# Reading the interface of a minibinder against an ABC transporter permease

The target is a bacterial ABC transporter permease, or possibly one domain of it.

Target sequence: MPDNRPVFHILAVGWDHSAWQGGFYPDDLPEDWRLTYYANEVPMALWCKADEAQVESWIDDVEEGFRFYLALAGGGCDPVAVANLLGDNLGGVVVDSVVETTRTGNIPRFTLATKGQQLSEKVSPAYRLAAESLGDLRAQRALLESLAGQVPEGADVLLFIEGERMDMAVLKDLRQLAQLLGLA

The starting design is a 72-residue minibinder: LPNSFLIKRFIRGKIIFDVYMKYETHRVILVVNDDGKIYVFETDKETMKEILKEMRKNKDFTVENAREVLRR

The two are predicted to dock like this:
């Protein structure tokens, strides 16, 4: 068996999307219950900005095992302050491959990468995925197998799907496929 | 449950907690299956958020713990 297969963490960017009403969310779901509902279906999310008061309320809406990933593009918040508030619910930060900030301290770091990019060993990459390219099982399998062959051995890999308009079925199908392939 | 939608299921050992919300009113129904014995509670969104907060703190959360929060 191959040693140290990568572990893919497959998640959405945010949960507070009105476009998901009537689809992923029940059409009458209150906005302040979106995170609670999301966390029941997906155990992690990427998010791009927050103030500290929002972070404290988020902890109350999720279970202990849920993980937040913080994208630092644009540099809008202090990741150490957010880490202190989230504690074990913080999974890591996502940084630009060109810009890395010492402000992350000991927080796990994931580096934005593009498909096909050469990665140094010990890098935990993060990939932005387009849902429209992942509409069927064959495309999803091809993506996962291609990435598994190019990422560092044993890497934790973030796969995030942006999507105010994303079909959440794509994310859920991809997560299930990754689990079946032993990559999640 | 009629005219409602499931928000979340929690499992604590042999106890299953299902949280439903009613359309339009957004009243919350907590259904607890404690090893086959069924309890049904109706409450508001704020109280249910408090129950969820207590469940997060206590992985051995029981139906009596839920009742205690409902009495507040």
């Amino acid at each position: 068996m191959p040693d140290n297969r990568p572990v893919f963490h497959i998640l959405a960017v945010g949960w507070d999307h009105s476009a998901w009403q009537g689809g992923f969310y029940p059409d009458d779901l209150p906005e302040d219950w979106r995170l609670t509902y999301y966390a029941n279906e997906v155990p992690m999310a990427l998010w791009c900005k927050a103030d500290e008061a929002q972070v404290e309320s988020w902890i109350d809406d999720v279970e202990e095992g849920f993980r937040f990933y913080l994208a630092l593009a644009g540099g809008g918040c202090d990741p150490v302050a957010v880490a202190n508030l989230l504690g074990d619910n913080l999974g890591g930060v996502v940084v630009d491959s060109v810009v890395e900030t010492t402000r992350t301290g000991n927080i796990p770091r994931f580096t934005l990468a593009t498909k096909g990019q050469q990665l140094s060993e010990k890098v935990s990459p993060a990939y932005r995925l387009a849902a429209e390219s992942l509409g069927d099982l064959r495309a999803q399998r091809a993506l996962l197998e291609s990435l598994a062959g190019q990422v560092p051995e044993g890497a934790d890999v973030l796969l995030f799907i942006e999507g105010e308009r994303m079909d959440m079925a794509v994310l859920k199908d991809l997560r299930q496929l990754a689990q079946l392939l032993g990559l999640a | 449950l009629p005219n409602s939608f499931l928000i979340k299921r929690f499992i604590r050992g042999k106890i299953i907690f299902d949280v439903y919300m009613k359309y339009e009113t957004h009243r919350v129904i907590l259904v607890v299956n404690d090893d086959g014995k069924i309890y049904v509670f109706e409450t508001d969104k704020e109280t249910m958020k408090e129950i969820l907060k207590e469940m997060r703190k206590n992985k051995d959360f029981t139906v009596e713990n839920a009742r205690e929060v409902l009495r507040r």

The site spans helices and loops of the target. One part includes Pro26, Asp28, Leu29, Pro30, Asp32 and Trp33, followed by Thr36, Tyr37 and Asn40. The other is a largely acidic stretch from Asp60 to Glu64.

All structures and binding outcomes here are computational estimates, and none has been measured. Each candidate is made from the best design so far, called the reference, and compared with it.

## 1. K45H

Problem: What happens when histidine replaces Lys45 in the binder's helix?

Solution: K45H comes out about level in the prediction. Lys45 rests against the target's Trp33, whereas histidine hydrogen-bonds to it and touches Pro30. The binder's His26 loses its Pro30 contact and a hydrogen bond to Asp28, which may offset the gain. The starting design remains the reference.

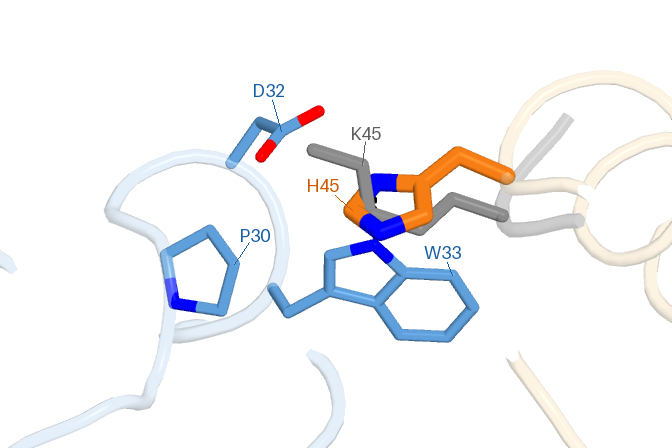
K45H is shown with the old side chain in gray, the new one in orange, and the target's Pro30, Asp32 and Trp33 in blue. Throughout, dashed lines are the polar contacts of just the one model drawn; only those that persist from model to model count as bonds in the text.

## 2. H26E+K45V

Problem: How does the binder fare with glutamate in its third strand and valine in its helix?

Solution: H26E+K45V comes out far behind in the prediction and is dropped. In the reference, His26 engages the target's Asp28 and Pro30, and Lys45 meets Trp33. The candidate cannot be placed reliably, so its contacts are unknown. Repulsion between glutamate and Asp28 is plausible, but either edit could be responsible.

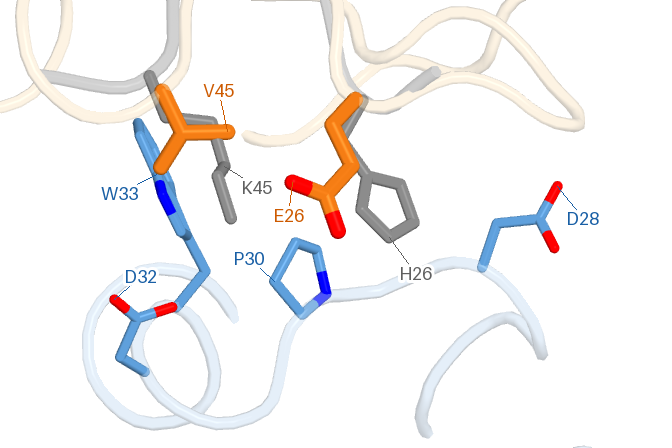
H26E+K45V is shown with the target's Asp28, Pro30, Asp32 and Trp33.

## 3. R56E

Problem: What follows from reversing the charge at position 56 of the binder's helix?

Solution: The prediction puts R56E far behind, and the reference stands. Arg56 hydrogen-bonds to the target's Asn89 and to the backbone of Ile59, Val62 and Glu63. No dependable pose emerges with glutamate, which probably cannot replace those bonds and brings negative charge to an acidic stretch.

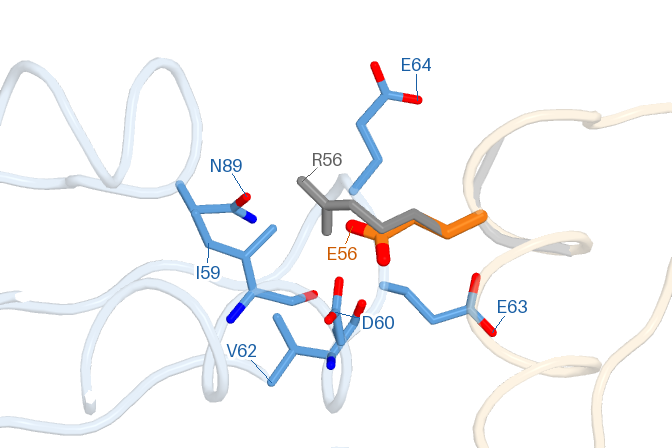
R56E is laid onto the reference pose near the target's Ile59, Val62, Glu63 and Asn89.

## 4. I7L

Problem: Does exchanging isoleucine for its isomer in the binder's first strand matter?

Solution: I7L comes out behind in the prediction and is not kept. Both side chains lie against the target's Trp33, so the contacts do not explain the difference. Isoleucine branches closer to the backbone, which generally suits a strand and may matter here.

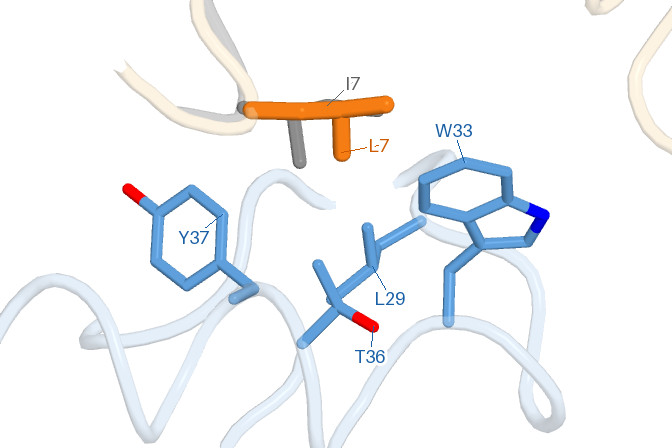
I7L is shown beside the target's Leu29, Trp33, Thr36 and Tyr37.

## 5. K45E+L52Y

Problem: What do an acid and an aromatic ring do in the binder's helix?

Solution: K45E+L52Y falls behind in the prediction, leaving the reference unchanged. Glu45 keeps the contact with the target's Trp33 and adds a hydrogen bond, but sits near the similarly charged Asp32. Tyr52 gives up leucine's Trp33 contact to reach the target's Asp60 through Glu63. Repulsion, reduced cover for Trp33, or both may outweigh the new bonds.

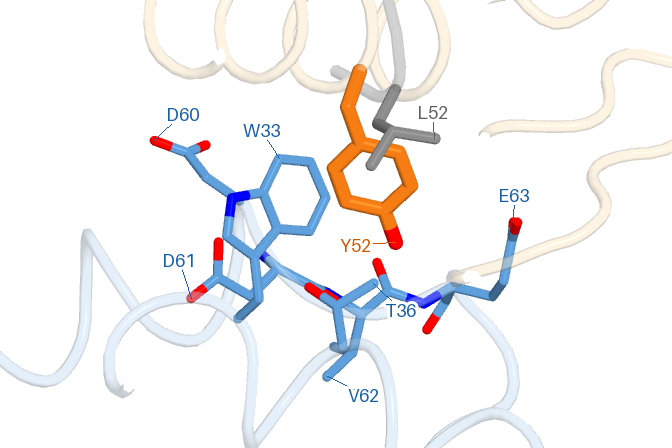
L52Y is shown with the target's Trp33 and Asp60 through Glu63.

## 6. Y23H+K49Y

Problem: What if a binder loop takes histidine while the helix takes tyrosine?

Solution: In the prediction, Y23H+K49Y comes out behind and is set aside. His23 hydrogen-bonds to the target's Asp28, which Tyr23 leaned on, while the binder's His26 loses a bond to it. Lys49 reached the target's Asp32 backbone, Trp33 and Asp61, but Tyr49 engages only Asp60. Losing that link across the site may cost more than the binder's Lys45 gains from a new salt bridge to Asp32.

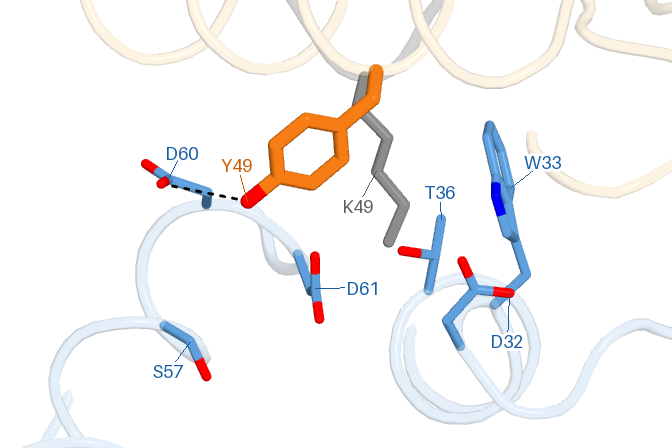
K49Y is shown among the target's Asp32, Trp33, Asp60 and Asp61.

## 7. Y23R+H26Y

Problem: How do arginine and tyrosine fare opposite the target's Asp28?

Solution: Y23R+H26Y lands behind in the prediction, so neither edit is kept. Arg23 replaces tyrosine's packing with a salt bridge to Asp28. Tyr26 still touches Asp28 and Pro30 but lacks histidine's hydrogen bonds, and the binder's Glu24 loses its backbone bond to Asp28. The charge pair may be a poor substitute for that network.

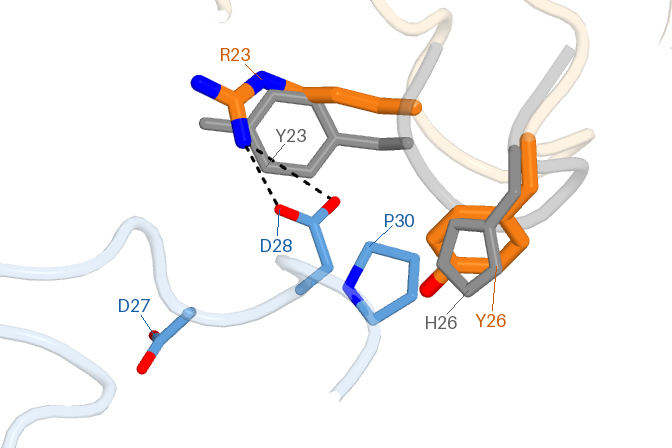
Y23R+H26Y is shown facing the target's Asp27, Asp28 and Pro30.

## 8. E24N

Problem: What is the effect of removing a negative charge from the binder's loop?

Solution: E24N finishes roughly even in the prediction, and the reference keeps Glu24. Both residues make a backbone hydrogen bond to the target's Asp28, which probably explains why the side chain makes little difference.

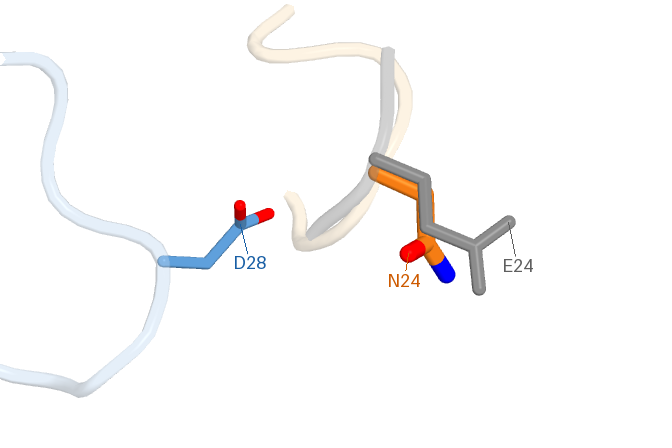
E24N is shown next to the target's Asp28.

## 9. I7M+M21Y

Problem: What happens with methionine in the binder's first strand and tyrosine in its second?

Solution: The prediction places I7M+M21Y behind, and the pair is dropped. Met7 keeps the target's Trp33 and adds Leu29, while Tyr21 keeps Pro30 but trades Trp33 for Asp28. The binder's Val19 and Lys45 gain contacts, yet its Glu24 and His26 lose their hydrogen bonds to Asp28. The new side chains may disturb the fit against that target loop.

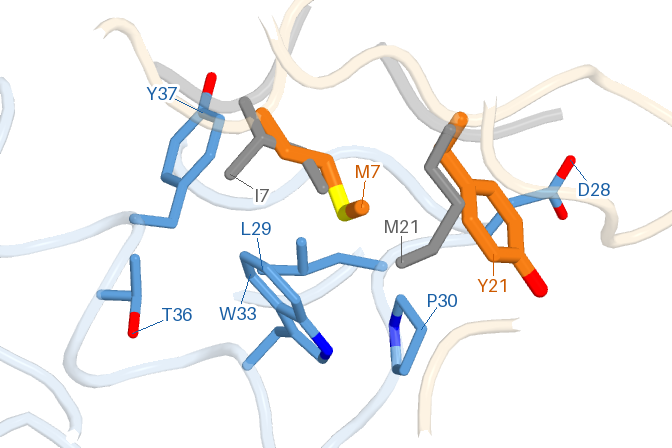
I7M+M21Y is shown with the target's Asp28, Leu29, Pro30 and Trp33.

## 10. K45Q

Problem: How does a neutral amide fare at binder position 45?

Solution: K45Q comes out ahead in the prediction and becomes the reference. Glutamine preserves lysine's packing against the target's Trp33 and adds a hydrogen bond to it. Histidine and glutamate also made such a bond, so glutamine's advantage may lie in doing so without unsettling the binder's His26 or repelling the target's Asp32.

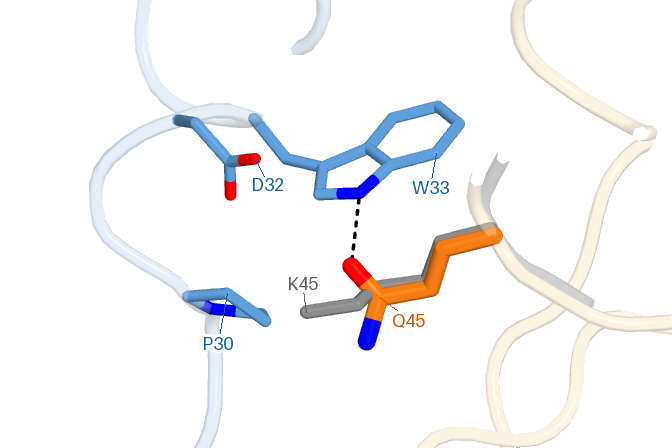
K45Q is shown beside the target's Pro30, Asp32 and Trp33.

## 11. I7V+R56W

Problem: What comes of a smaller strand residue paired with tryptophan in the binder's helix?

Solution: I7V+R56W moves ahead in the prediction, and both edits join K45Q in the reference. Val7 still meets the target's Trp33. Trp56 exchanges arginine's hydrogen bonds for packing along the target's Asp61, Val62 and Glu63. On the binder, Lys8 forms a salt bridge to Glu63 as Phe10 and Arg12 leave it, and Lys49 switches its bridge from Asp61 to Asp32. The broad ring may suit this surface, though neither edit is tested alone.

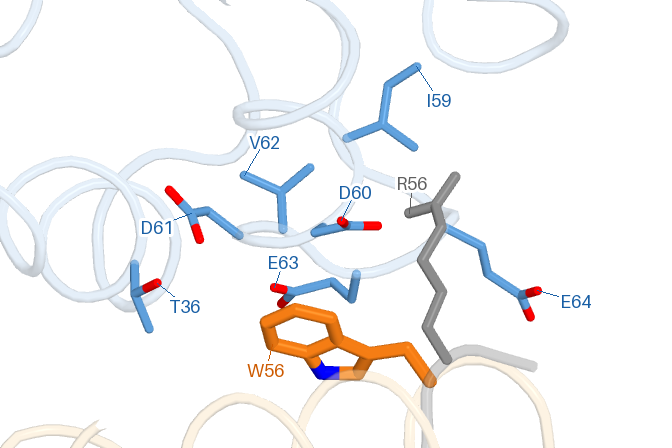
R56W is shown along the target's Ile59 through Glu64.

## 12. F5L+R9N

Problem: What do leucine and asparagine change in the binder's first strand?

Solution: F5L+R9N comes out behind in the prediction and is discarded. Leu5 keeps phenylalanine's contacts with the target's Pro26 and Leu29 but misses Asp28. Asn9 makes a backbone hydrogen bond to the target's Asn40, which Arg9 only grazed, and the binder's Arg12 pairs with Glu64. However, the binder's Glu24 and His26 lose their hydrogen bonds to Asp28, suggesting that the ring helps seat that loop.

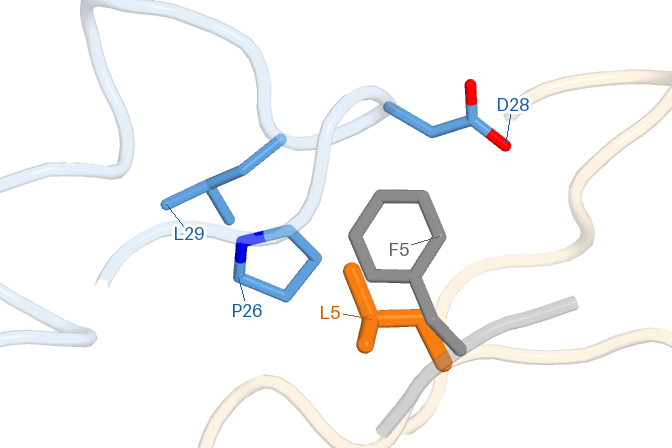
F5L is shown against the target's Pro26, Asp28 and Leu29.

## 13. V7M+W56F

Problem: How does the binder respond to a longer side chain at 7 and a smaller ring at 56?

Solution: V7M+W56F ends up far behind in the prediction, and the reference holds. Met7 touches the target's Leu29 as well as Trp33, and Phe56 adds Asp60 to tryptophan's partners. The salt bridge to the target's Glu63 passes from the binder's Lys8 to Arg12. These contacts do not account for so large a drop.

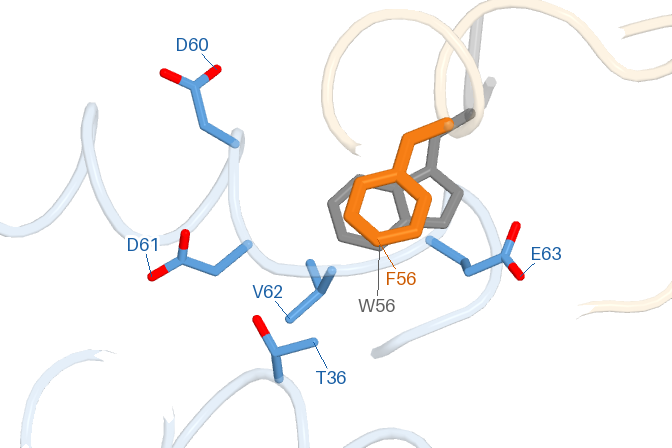
W56F is shown with the target's Asp60, Asp61, Val62 and Glu63.

## 14. L6F+K8A

Problem: What if one residue in the binder's first strand grows and another shrinks?

Solution: The prediction puts L6F+K8A ahead, and both edits are carried forward. Leu6 only brushes the target's Tyr37, and Phe6 is similarly marginal near Pro26, Tyr37 and Asn40. Ala8 keeps the contact with Asn40 but gives up lysine's salt bridge to the target's Glu63. The contacts offer no clear reason for the gain, which belongs to the pair.

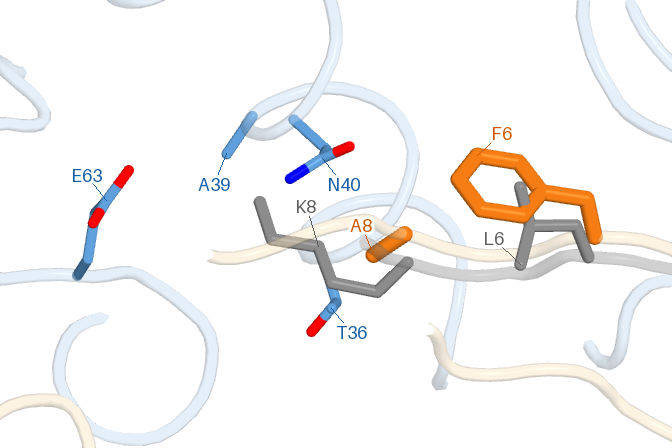
L6F+K8A is shown near the target's Thr36, Ala39, Asn40 and Glu63.

## 15. F5L+Y23R

Problem: What happens when two binder aromatics become leucine and arginine?

Solution: F5L+Y23R comes out behind in the prediction and is not adopted. Leu5 retains the target's Pro26, Asp28 and Leu29, and Arg23 forms a salt bridge to Asp28 in place of tyrosine's packing. The binder's Glu24 and His26 each lose a hydrogen bond to Asp28, and His26 stops resting against it. Again, disturbing this network is a plausible cost.

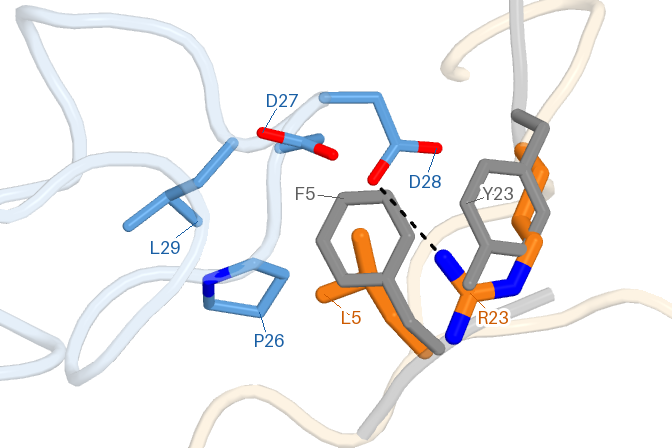
F5L+Y23R is shown beside the target's Pro26 through Leu29.

## 16. M21A+K53A

Problem: How does the binder fare with alanine in both its second strand and its helix?

Solution: In the prediction, M21A+K53A falls far behind, so the reference stays. Met21 covered the target's Pro30 and Trp33, whereas Ala21 makes no consistent contact. Ala53 scarcely reaches the target's Asp60, lysine's salt-bridge partner, and the binder's Lys59 loses its bridge to Glu64. Lost nonpolar packing and lost charge pairing could both contribute.

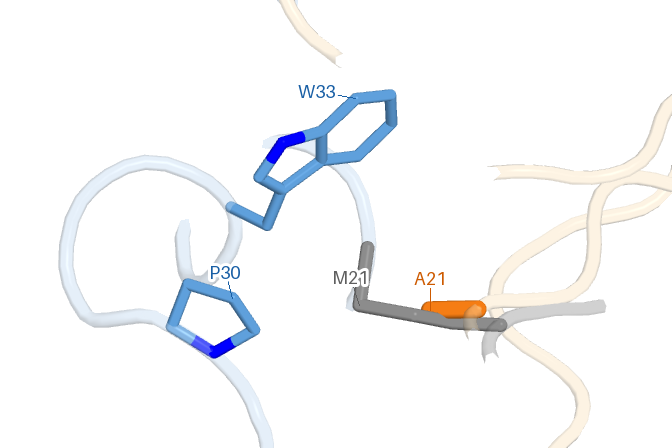
M21A is shown opposite the target's Pro30 and Trp33.

## 17. A8N+W56R

Problem: What results from asparagine at binder position 8 and a return to arginine at 56?

Solution: A8N+W56R comes out behind in the prediction and is not kept. Asn8 stays against the target's Asn40 and adds a bond to the Thr36 backbone. Arg56 hydrogen-bonds to the target's Asn89 and the backbone of Ile59 and Val62, but forfeits tryptophan's packing from Asp60 to Glu63. Despite some gains elsewhere, the binder's Arg9, His26 and Lys49 lose polar contacts. Together with candidate 11, this suggests a preference for tryptophan without isolating it.

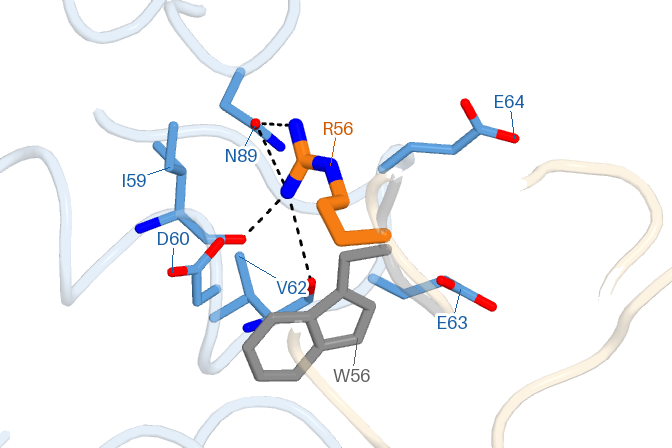
W56R is shown with the old binder laid onto the new pose, near the target's Ile59, Val62, Glu64 and Asn89.

## The resulting design

The best design overall is candidate 14, which carries L6F+I7V+K8A+K45Q+R56W. It comes out far ahead of the start in the prediction, and its interface is modelled with confidence.

Final sequence: LPNSFFVARFIRGKIIFDVYMKYETHRVILVVNDDGKIYVFETDQETMKEILKEMWKNKDFTVENAREVLRR

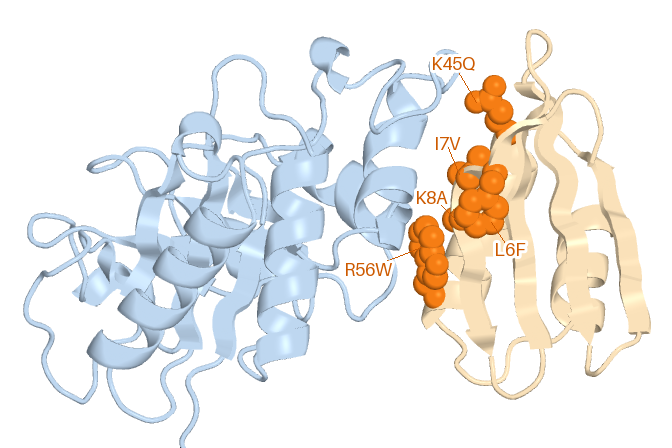
The final complex is shown with the target in pale blue, the binder in pale orange, and side chains that differ from the start as orange spheres.

## What this target wants from a binder

The predictions favor surrounding the target's Trp33 with nonpolar side chains, supplied by the binder's Val7, Met21, Met48 and Leu52. A neutral hydrogen-bonding partner, Gln45, completes the group and is the only gain traced to a single edit. At binder position 7, valine or isoleucine looks preferable to leucine or methionine.

At the target's Pro26 to Pro30 loop, they favor the binder's Phe5, Tyr23 and His26 rings, with His26 and the Glu24 backbone hydrogen-bonding to Asp28. Candidates that weaken these bonds usually fall behind, even when they add a salt bridge.

For the target's acidic residues, the favored binder offers Lys49, Lys53 and Lys59 to Asp32, Asp60 and Glu64, and lays Trp56 along Asp60 through Glu63. Its Phe6 and Ala8 are favored as a pair near the target's Asn40, for unclear reasons.

The predictions argue against an acid at binder position 56. With less certainty, because the edits come in pairs, they also disfavor acids at 26 and 45, phenylalanine at 56, tyrosine at 21, 49 or 52, and trimming Met21 and Lys53 to alanine.